# Mutations in a minibinder directed at ACR

The target, ACR from Thermaceae, has the sequence: MRPLALFLLGLFALAQGVSFPKSTLYVEGGGKRYPLRVEVADTPERQAQGLMFRKALGEDEGMVFLFPAPTAGGFWMKNTLIPLSIAFFDRQGVILRILDMEPCKADPCPVYYPGVVYQGALEVNRGWFARRGLTPGARVGGEALKLWPR

The 91-residue minibinder starts as: SERKRKERIFADLANEIVEAKSKKEAEKLLEELEEITLELLKDASESLKKKARKTYKKIGALSLDEMKEIIDEVATEVEDMMSGKGARFKR

The predicted pose of the binder on its target:
């Protein structure tokens, strides 16, 4: 996609008026808690936009997706410009699967499916979990989970 | 809603530019597209609005064919975003 087209698309996405609540989470594993500042995608509109067009995330920043019911859906990387890791977790916050996802600026762009049923997902910079030795079985917790939709 | 109406106007203008028969026609439509963009961005920072204006100036300086190529990419993706086909999460 041409840079001018990508910029206009970013403006359009911003203009759709989707804003994200800000909150905090942690991921707990190996007897340690690792804090994150997160934006919360707790509605269909927020989940549809996600981190599209974002140029960067801070090291301890991310986006948490909270679904009202269990799902097996996937995450599409079209117009997602930064490398991400995503952790899929159940309603109790237990991480079930972690995937690395590649930026994609133009079709075809892959959809990443975890191959399990989950009810939340946490996107962070690629490698964030690995650098902390966090693997499936670790637990997501914190203030942001109070926004989980019914 | 008023925002959704303006999004539709944006998409319609972009599609009209793709079909324009002359640079003069495309430039007029591009000015309208810029205007609706700035209305949609009314709450954005002045810095972002300045970047938007600069971007539209750059596009307006291109040949008709180059302008159409850029705007066609925008129109296609905007229609997908408005229809839900461009969603990050897929059920």
């Amino acid at each position: 996609m041409r840079p001018l087209a990508l910029f206009l698309l970013g403006l359009f996405a911003l203009a759709q008026g989707v804003s994200f609540p800000k909150s905090t989470l942690y991921v707990e594993g190996g007897g340690k808690r690792y804090p994150l500042r997160v934006e919360v995608a707790d509605t269909p509109e927020r989940q549809a936009q996600g981190l599209m067009f974002r140029k960067a995330l801070g090291e301890d920043e991310g986006m948490v997706f909270l679904f009202p019911a269990p799902t097996a859906g996937g995450f599409w990387m079209k117009n997602t410009l930064i490398p991400l890791s995503i952790a899929f977790f159940d309603r109790q916050g237990v991480i079930l699967r972690i995937l690395d996802m590649e930026p994609c600026k133009a079709d075809p762009c892959p959809v990443y499916y975890p191959g399990v049923v989950y009810q939340g997902a946490l996107e962070v910079n690629r490698g964030w979990f690995a650098r902390r030795g966090l693997t499936p079985g670790a637990r997501v917790g914190g203030e942001a989970l109070k926004l989980w939709p019914r | 809603s008023e925002r959704k109406r303006k999004e539709r106007i944006f998409a319609d203008l972009a599609n009209e530019i793709v079909e324009a028969k002359s640079k003069k026609e495309a430039e007029k439509l591009l000015e309208e597209l810029e205007e609706i963009t700035l209305e949609l961005l009314k709450d954005a920072s002045e810095s972002l609005k300045k970047k938007a204006r600069k971007t539209y100036k750059k596009i307006g300086a291109l040949s008709l064919d180059e302008m159409k190529e850029i705007i066609d990419e925008v129109a296609t993706e905007v229609e997908d975003m408005m229809s839900g086909k461009g969603a990050r999460f897929k059920r």

The site has two parts. The binder's four helices meet the target's largely hydrophobic N-terminal helix, while its C-terminal tail lies along target A48, M52 and G73 to W76. All structures here are computed, and every statement about binding is a prediction drawn from those models, not a measurement. Each variant is compared with the parent sequence, the best design up to that point.

## The tail and the flanks of the target helix

The first variant combines R to T at position 3, E to A at position 77 and A to V at position 87. Binder R3 hydrogen-bonds to the backbone of target A15, E77 forms a salt bridge with target K78, and A87 rests on target A48. What follows for predicted binding is severe impairment. No reliable pose emerges, and the damage cannot be assigned to any one mutation.

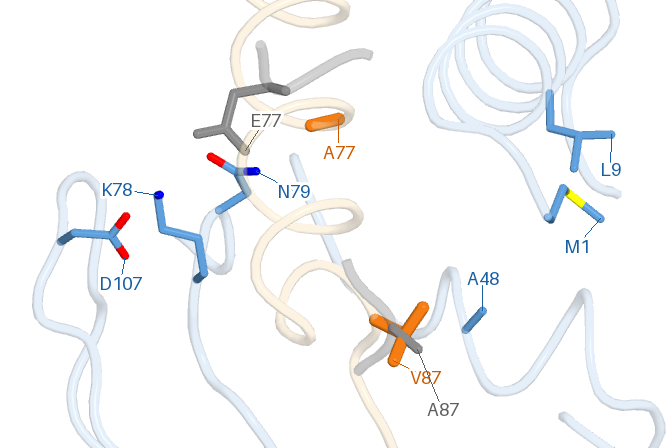
E to A at position 77 and A to V at position 87 near target L9, A48 and K78, with old side chains gray, new ones orange and target residues blue. Only one of the repeated predictions is pictured each time, with dashes for its possible hydrogen bonds; the text goes by what most predictions agree on, which may be fewer bonds.

A to E at position 44 alters a binder loop residue with no steady target contact. What it produces in the model is unaltered binding. The glutamate reaches target L14, but a charged side chain probably gains little from a leucine.

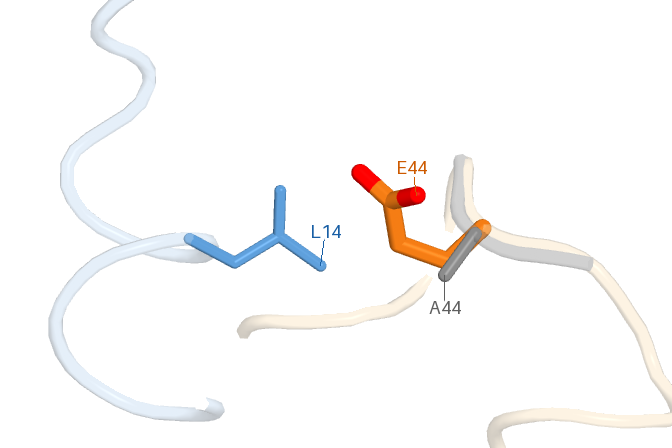
A to E at position 44, with target L14.

Next come K to I at position 58 and V to S at position 78, where the binder touches target L4 and F12, respectively. This variant is predicted to be an equally effective binder. I58 only grazes L4, S78 still meets F12, and binder L48 picks up target F7. The parent sequence stays.

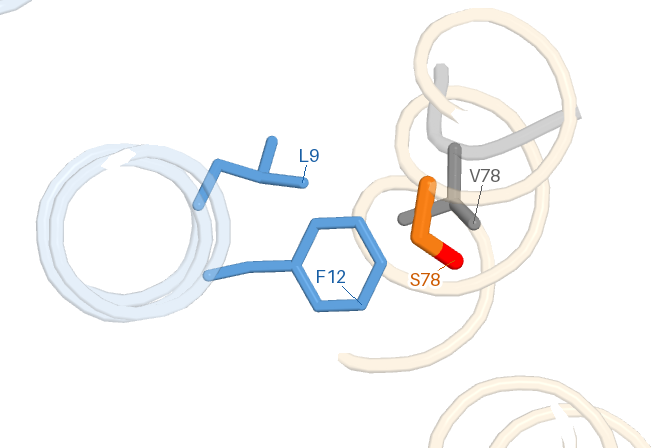
V to S at position 78, with target L9 and F12.

R to P at position 91 replaces the binder's last residue, which only brushes target G73. The binder with this mutation is predicted to outbind the parent sequence, and takes its place. The proline is equally peripheral, but binder F89 gains contact with target Q47. Proline's restricted backbone may steady the tail.

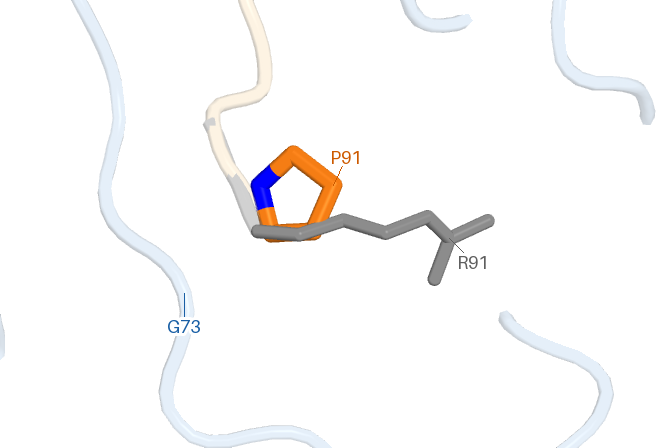
R to P at position 91, with target G73.

## Around target F12, L14 and A48

E to L at position 7 is paired with E to D at position 66. Binder E7 lies against target F12, whereas E66 makes no steady contact. The variant is a stronger predicted binder, and both mutations are carried forward. Binder L7 covers target F12, A15 and Q16, while D66 remains uninvolved. Leucine plausibly suits this mostly nonpolar patch better than a carboxylate, although neither mutation is tested alone.

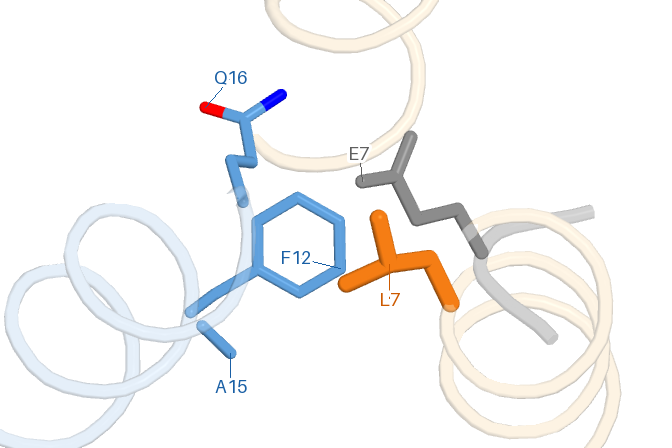
E to L at position 7, with target F12, A15 and Q16.

The next variant carries K to P at position 58, D to M at position 66 and A to P at position 87. Binder K58 touches target L4, D66 has no steady partner, and A87 touches target A48. For the modelled complex, the change is strongly affinity-reducing, and leaves no dependable pose. Proline could break the binder's third helix or distort its tail, but the causes cannot be separated.

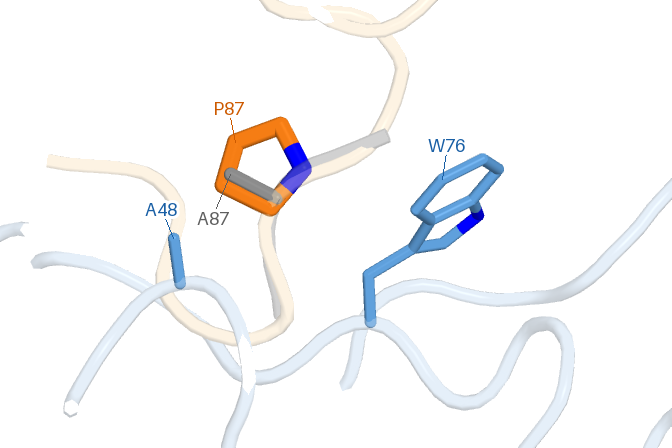
A to P at position 87, with target A48 and W76.

The updated binder is changed by A to E at position 44, where the alanine still lacks a steady contact. No net effect on binding is predicted. The glutamate again meets target L14, but binder L41 loses target L14 and A15, so the contacts may simply trade off.

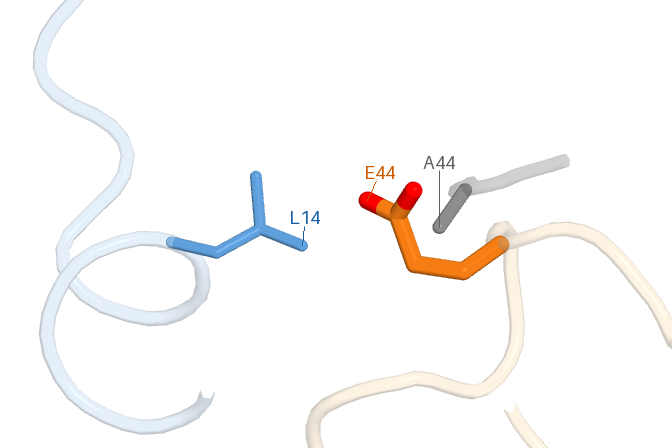
A to E at position 44, with target L14.

A to V at position 11 accompanies V to S at position 78. Binder A11 has no steady contact, and V78 lies against target F12. The pair leaves computed binding essentially unaltered. Both new side chains touch F12 and binder M81 gains target L9, while binder L41 loses target A15. Additional contact with F12 does not appear sufficient for a gain.

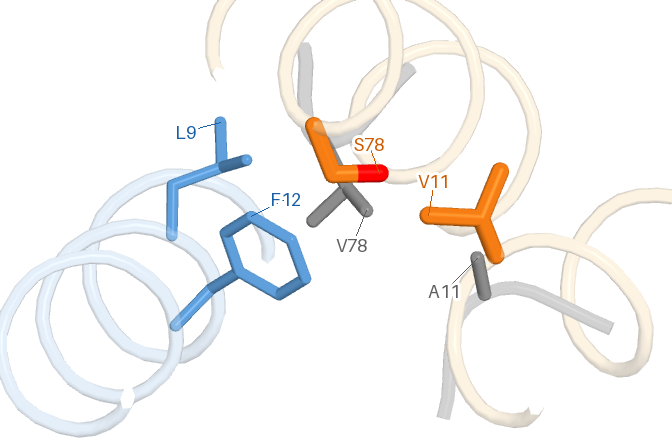
V to S at position 78 and A to V at position 11, with target L9 and F12.

## Tail position 88 and the helical interface

L to W at position 7 comes with R to F at position 88. Binder L7 covers target F12, A15 and Q16. Binder R88 hydrogen-bonds to target A48, W76 and T80 and forms a salt bridge with target E123. The variant is predicted to be a much weaker binder, with no trustworthy pose. Phenylalanine cannot supply arginine's side-chain hydrogen bonds or charge, and tryptophan may crowd the target helix; either could be responsible.

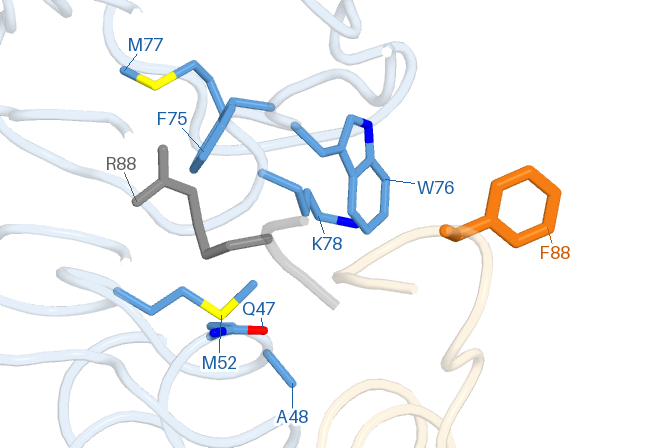
R to F at position 88, with the variant laid onto the earlier design's pose, beside target A48, M52, F75 and W76.

I to L at position 70 and V to Y at position 74 both affect the binder's fourth helix. There I70 meets target L4 and A5, and V74 meets target A5 and L8. This variant greatly underperforms the parent sequence in the prediction. L70 adds target R2, while Y74 touches target L8 and L9, and both it and binder E73 lose target A5. The tyrosine may be too bulky to sit close to that alanine, though its effect is not isolated.

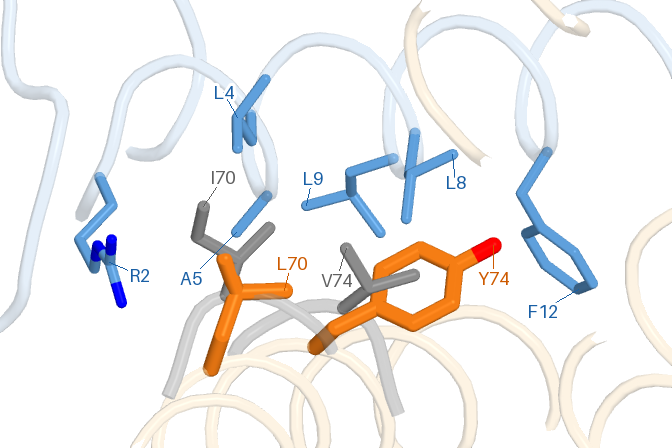
I to L at position 70 and V to Y at position 74, with target L4, A5, L8 and L9.

Y replaces L at position 40, where the binder's second helix rests on target A15. The variant is a far weaker predicted binder than the parent sequence. The tyrosine keeps A15 and reaches target F12, but binder R3, L7 and L41 lose target G17, A15 and L14, respectively. The larger ring seems to displace its neighbours.

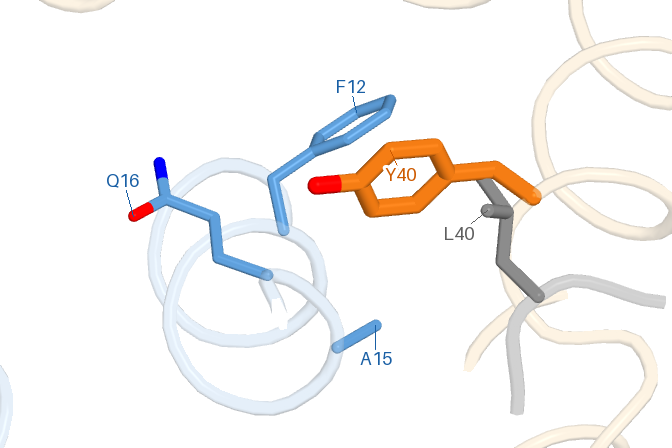
L to Y at position 40, with target F12, A15 and Q16.

V to S at position 78 is now made alone, at the binder valine that touches target F12. In the modelled complex it is affinity-neutral. Serine keeps that contact, binder M81 gains target L9, and binder L41 loses target L14 and A15. This position apparently tolerates a small polar side chain.

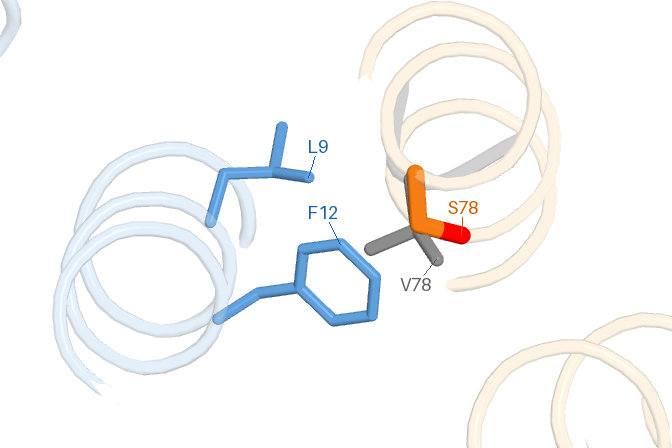
V to S at position 78, with target L9 and F12.

## The binder's loops and their neighbouring helices

The binder is changed by A to E at position 44, G to A at position 86 and A to S at position 87. A44 has no steady contact, G86 skims target A48, M52 and W76, and A87 rests on target A48. What follows is a predicted enhancement, and this becomes the parent sequence. E44 meets target L14, while the tail residues keep the same partners. Because E44 alone was neutral, the tail mutations or the combination may matter, perhaps through alanine stiffening the backbone. The contacts do not settle this.

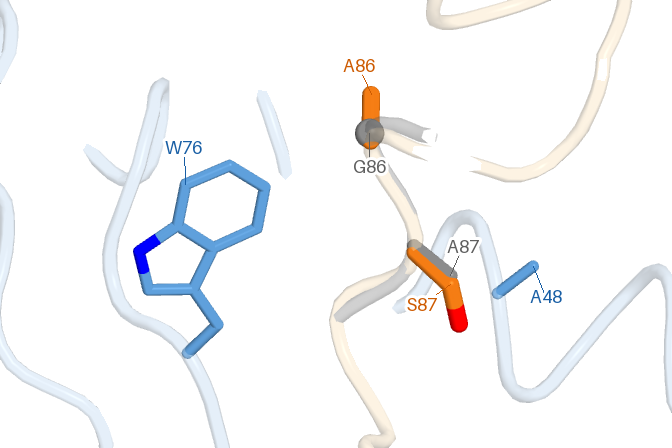
A to S at position 87 and G to A at position 86, with target A48 and W76.

L to D at position 41 changes a binder residue that lies against target L11. What it produces is much weaker computed binding. The aspartate leaves L11 and scarcely reaches target A15, and binder R3, E77 and M81 also lose contacts. A short, charged side chain is probably a poor partner for this hydrophobic face.

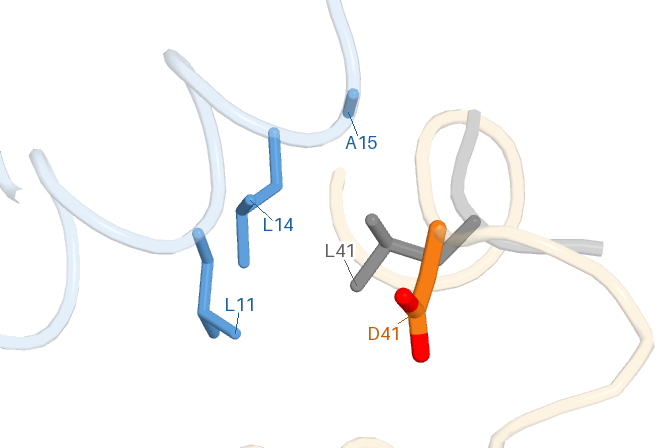
L to D at position 41, with target L11, L14 and A15.

T to S at position 55 is combined with E to Q at position 77. Binder T55 touches target F7 and L8. Binder E77 touches target L9, forms a salt bridge with target K78 and hydrogen-bonds to target N79. The variant is expected to bind about as well as the parent sequence. S55 retains only F7, and Q77 keeps L9 and N79 without the salt bridge, which therefore seems dispensable here.

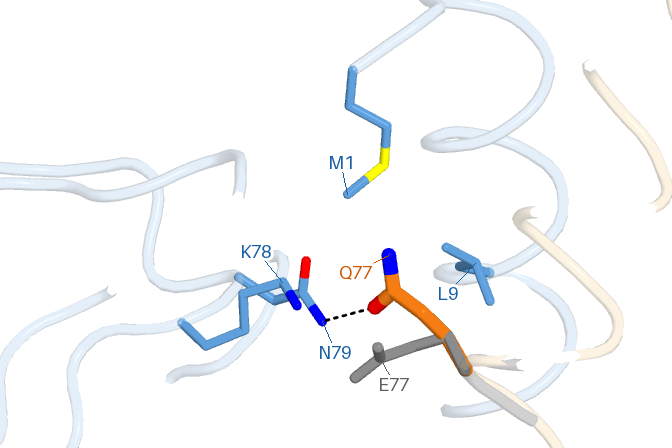
E to Q at position 77, with target L9, K78 and N79.

E to R at position 77 reverses the charge of the same binder glutamate, the partner of target K78. This binder is predicted to underperform the parent sequence. Arginine keeps target L9 and N79 and adds target F53 and a hydrogen bond to the backbone of target K105, while binder E73 loses its hydrogen bond to target R2. Since neutral glutamine was tolerated, positive charge near the target's lysines is a plausible cause.

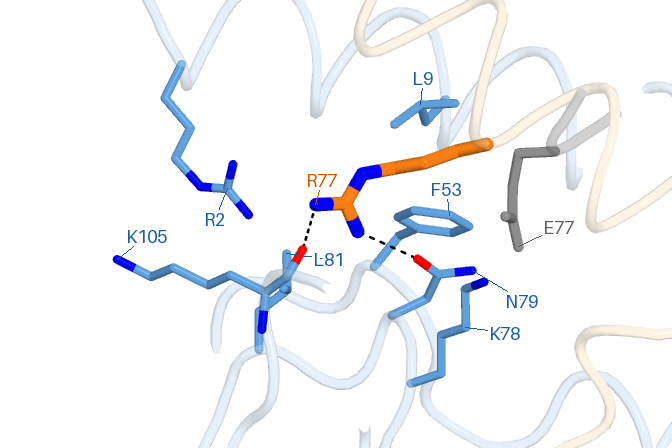
E to R at position 77, with target L9, F53, K78, N79 and K105.

L to Y at position 48 enlarges a binder side chain that touches target L11. The variant is a weaker predicted binder than the parent sequence. Tyrosine keeps L11 and adds target L14, so the contacts do not explain the decline.

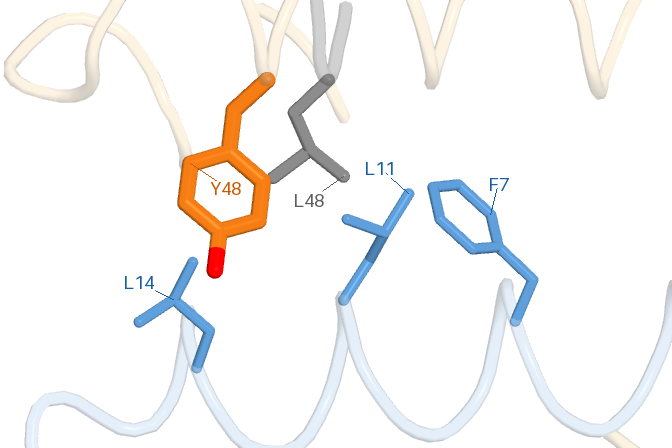
L to Y at position 48, with target F7, L11 and L14.

## What the target favors

The best design carries L7, E44, D66, A86, S87 and P91. It has a confidently modelled interface and is predicted to bind far better than the starting design.

Its sequence is: SERKRKLRIFADLANEIVEAKSKKEAEKLLEELEEITLELLKDESESLKKKARKTYKKIGALSLDDMKEIIDEVATEVEDMMSGKASRFKP

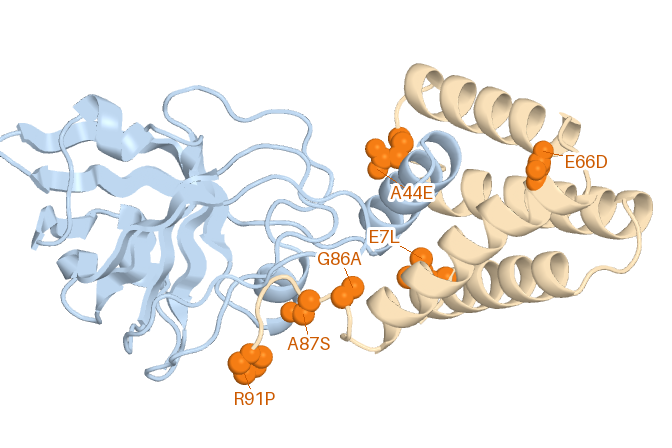
The final complex, with the target pale blue, the binder pale orange and side chains that differ from the start as orange spheres.

Against the target's N-terminal helix, the predictions favor aliphatic side chains of moderate size. Binder L7 and L40 cover the region of target F12 and A15, binder L41 and L48 meet target L11, and binder I70 and V74 face target L4, A5 and L8. They disfavor tyrosine at binder position 40 or 48, probably also at 74, and aspartate at 41. Position 78 accepts valine or serine.

At the polar edges, the models favor glutamate or glutamine over arginine at binder position 77, and retain binder E69 and E73 beside target R2. In the tail they retain R88 for its bonds to target W76, T80 and E123, F89 against target F67 and F75, and K90 along target G74 and W76, although none of these is tested alone. They favor proline at position 91 and, as part of a combination, small residues at 86 and 87. Throughout, they give little reason to add bulk merely to reach more of the target.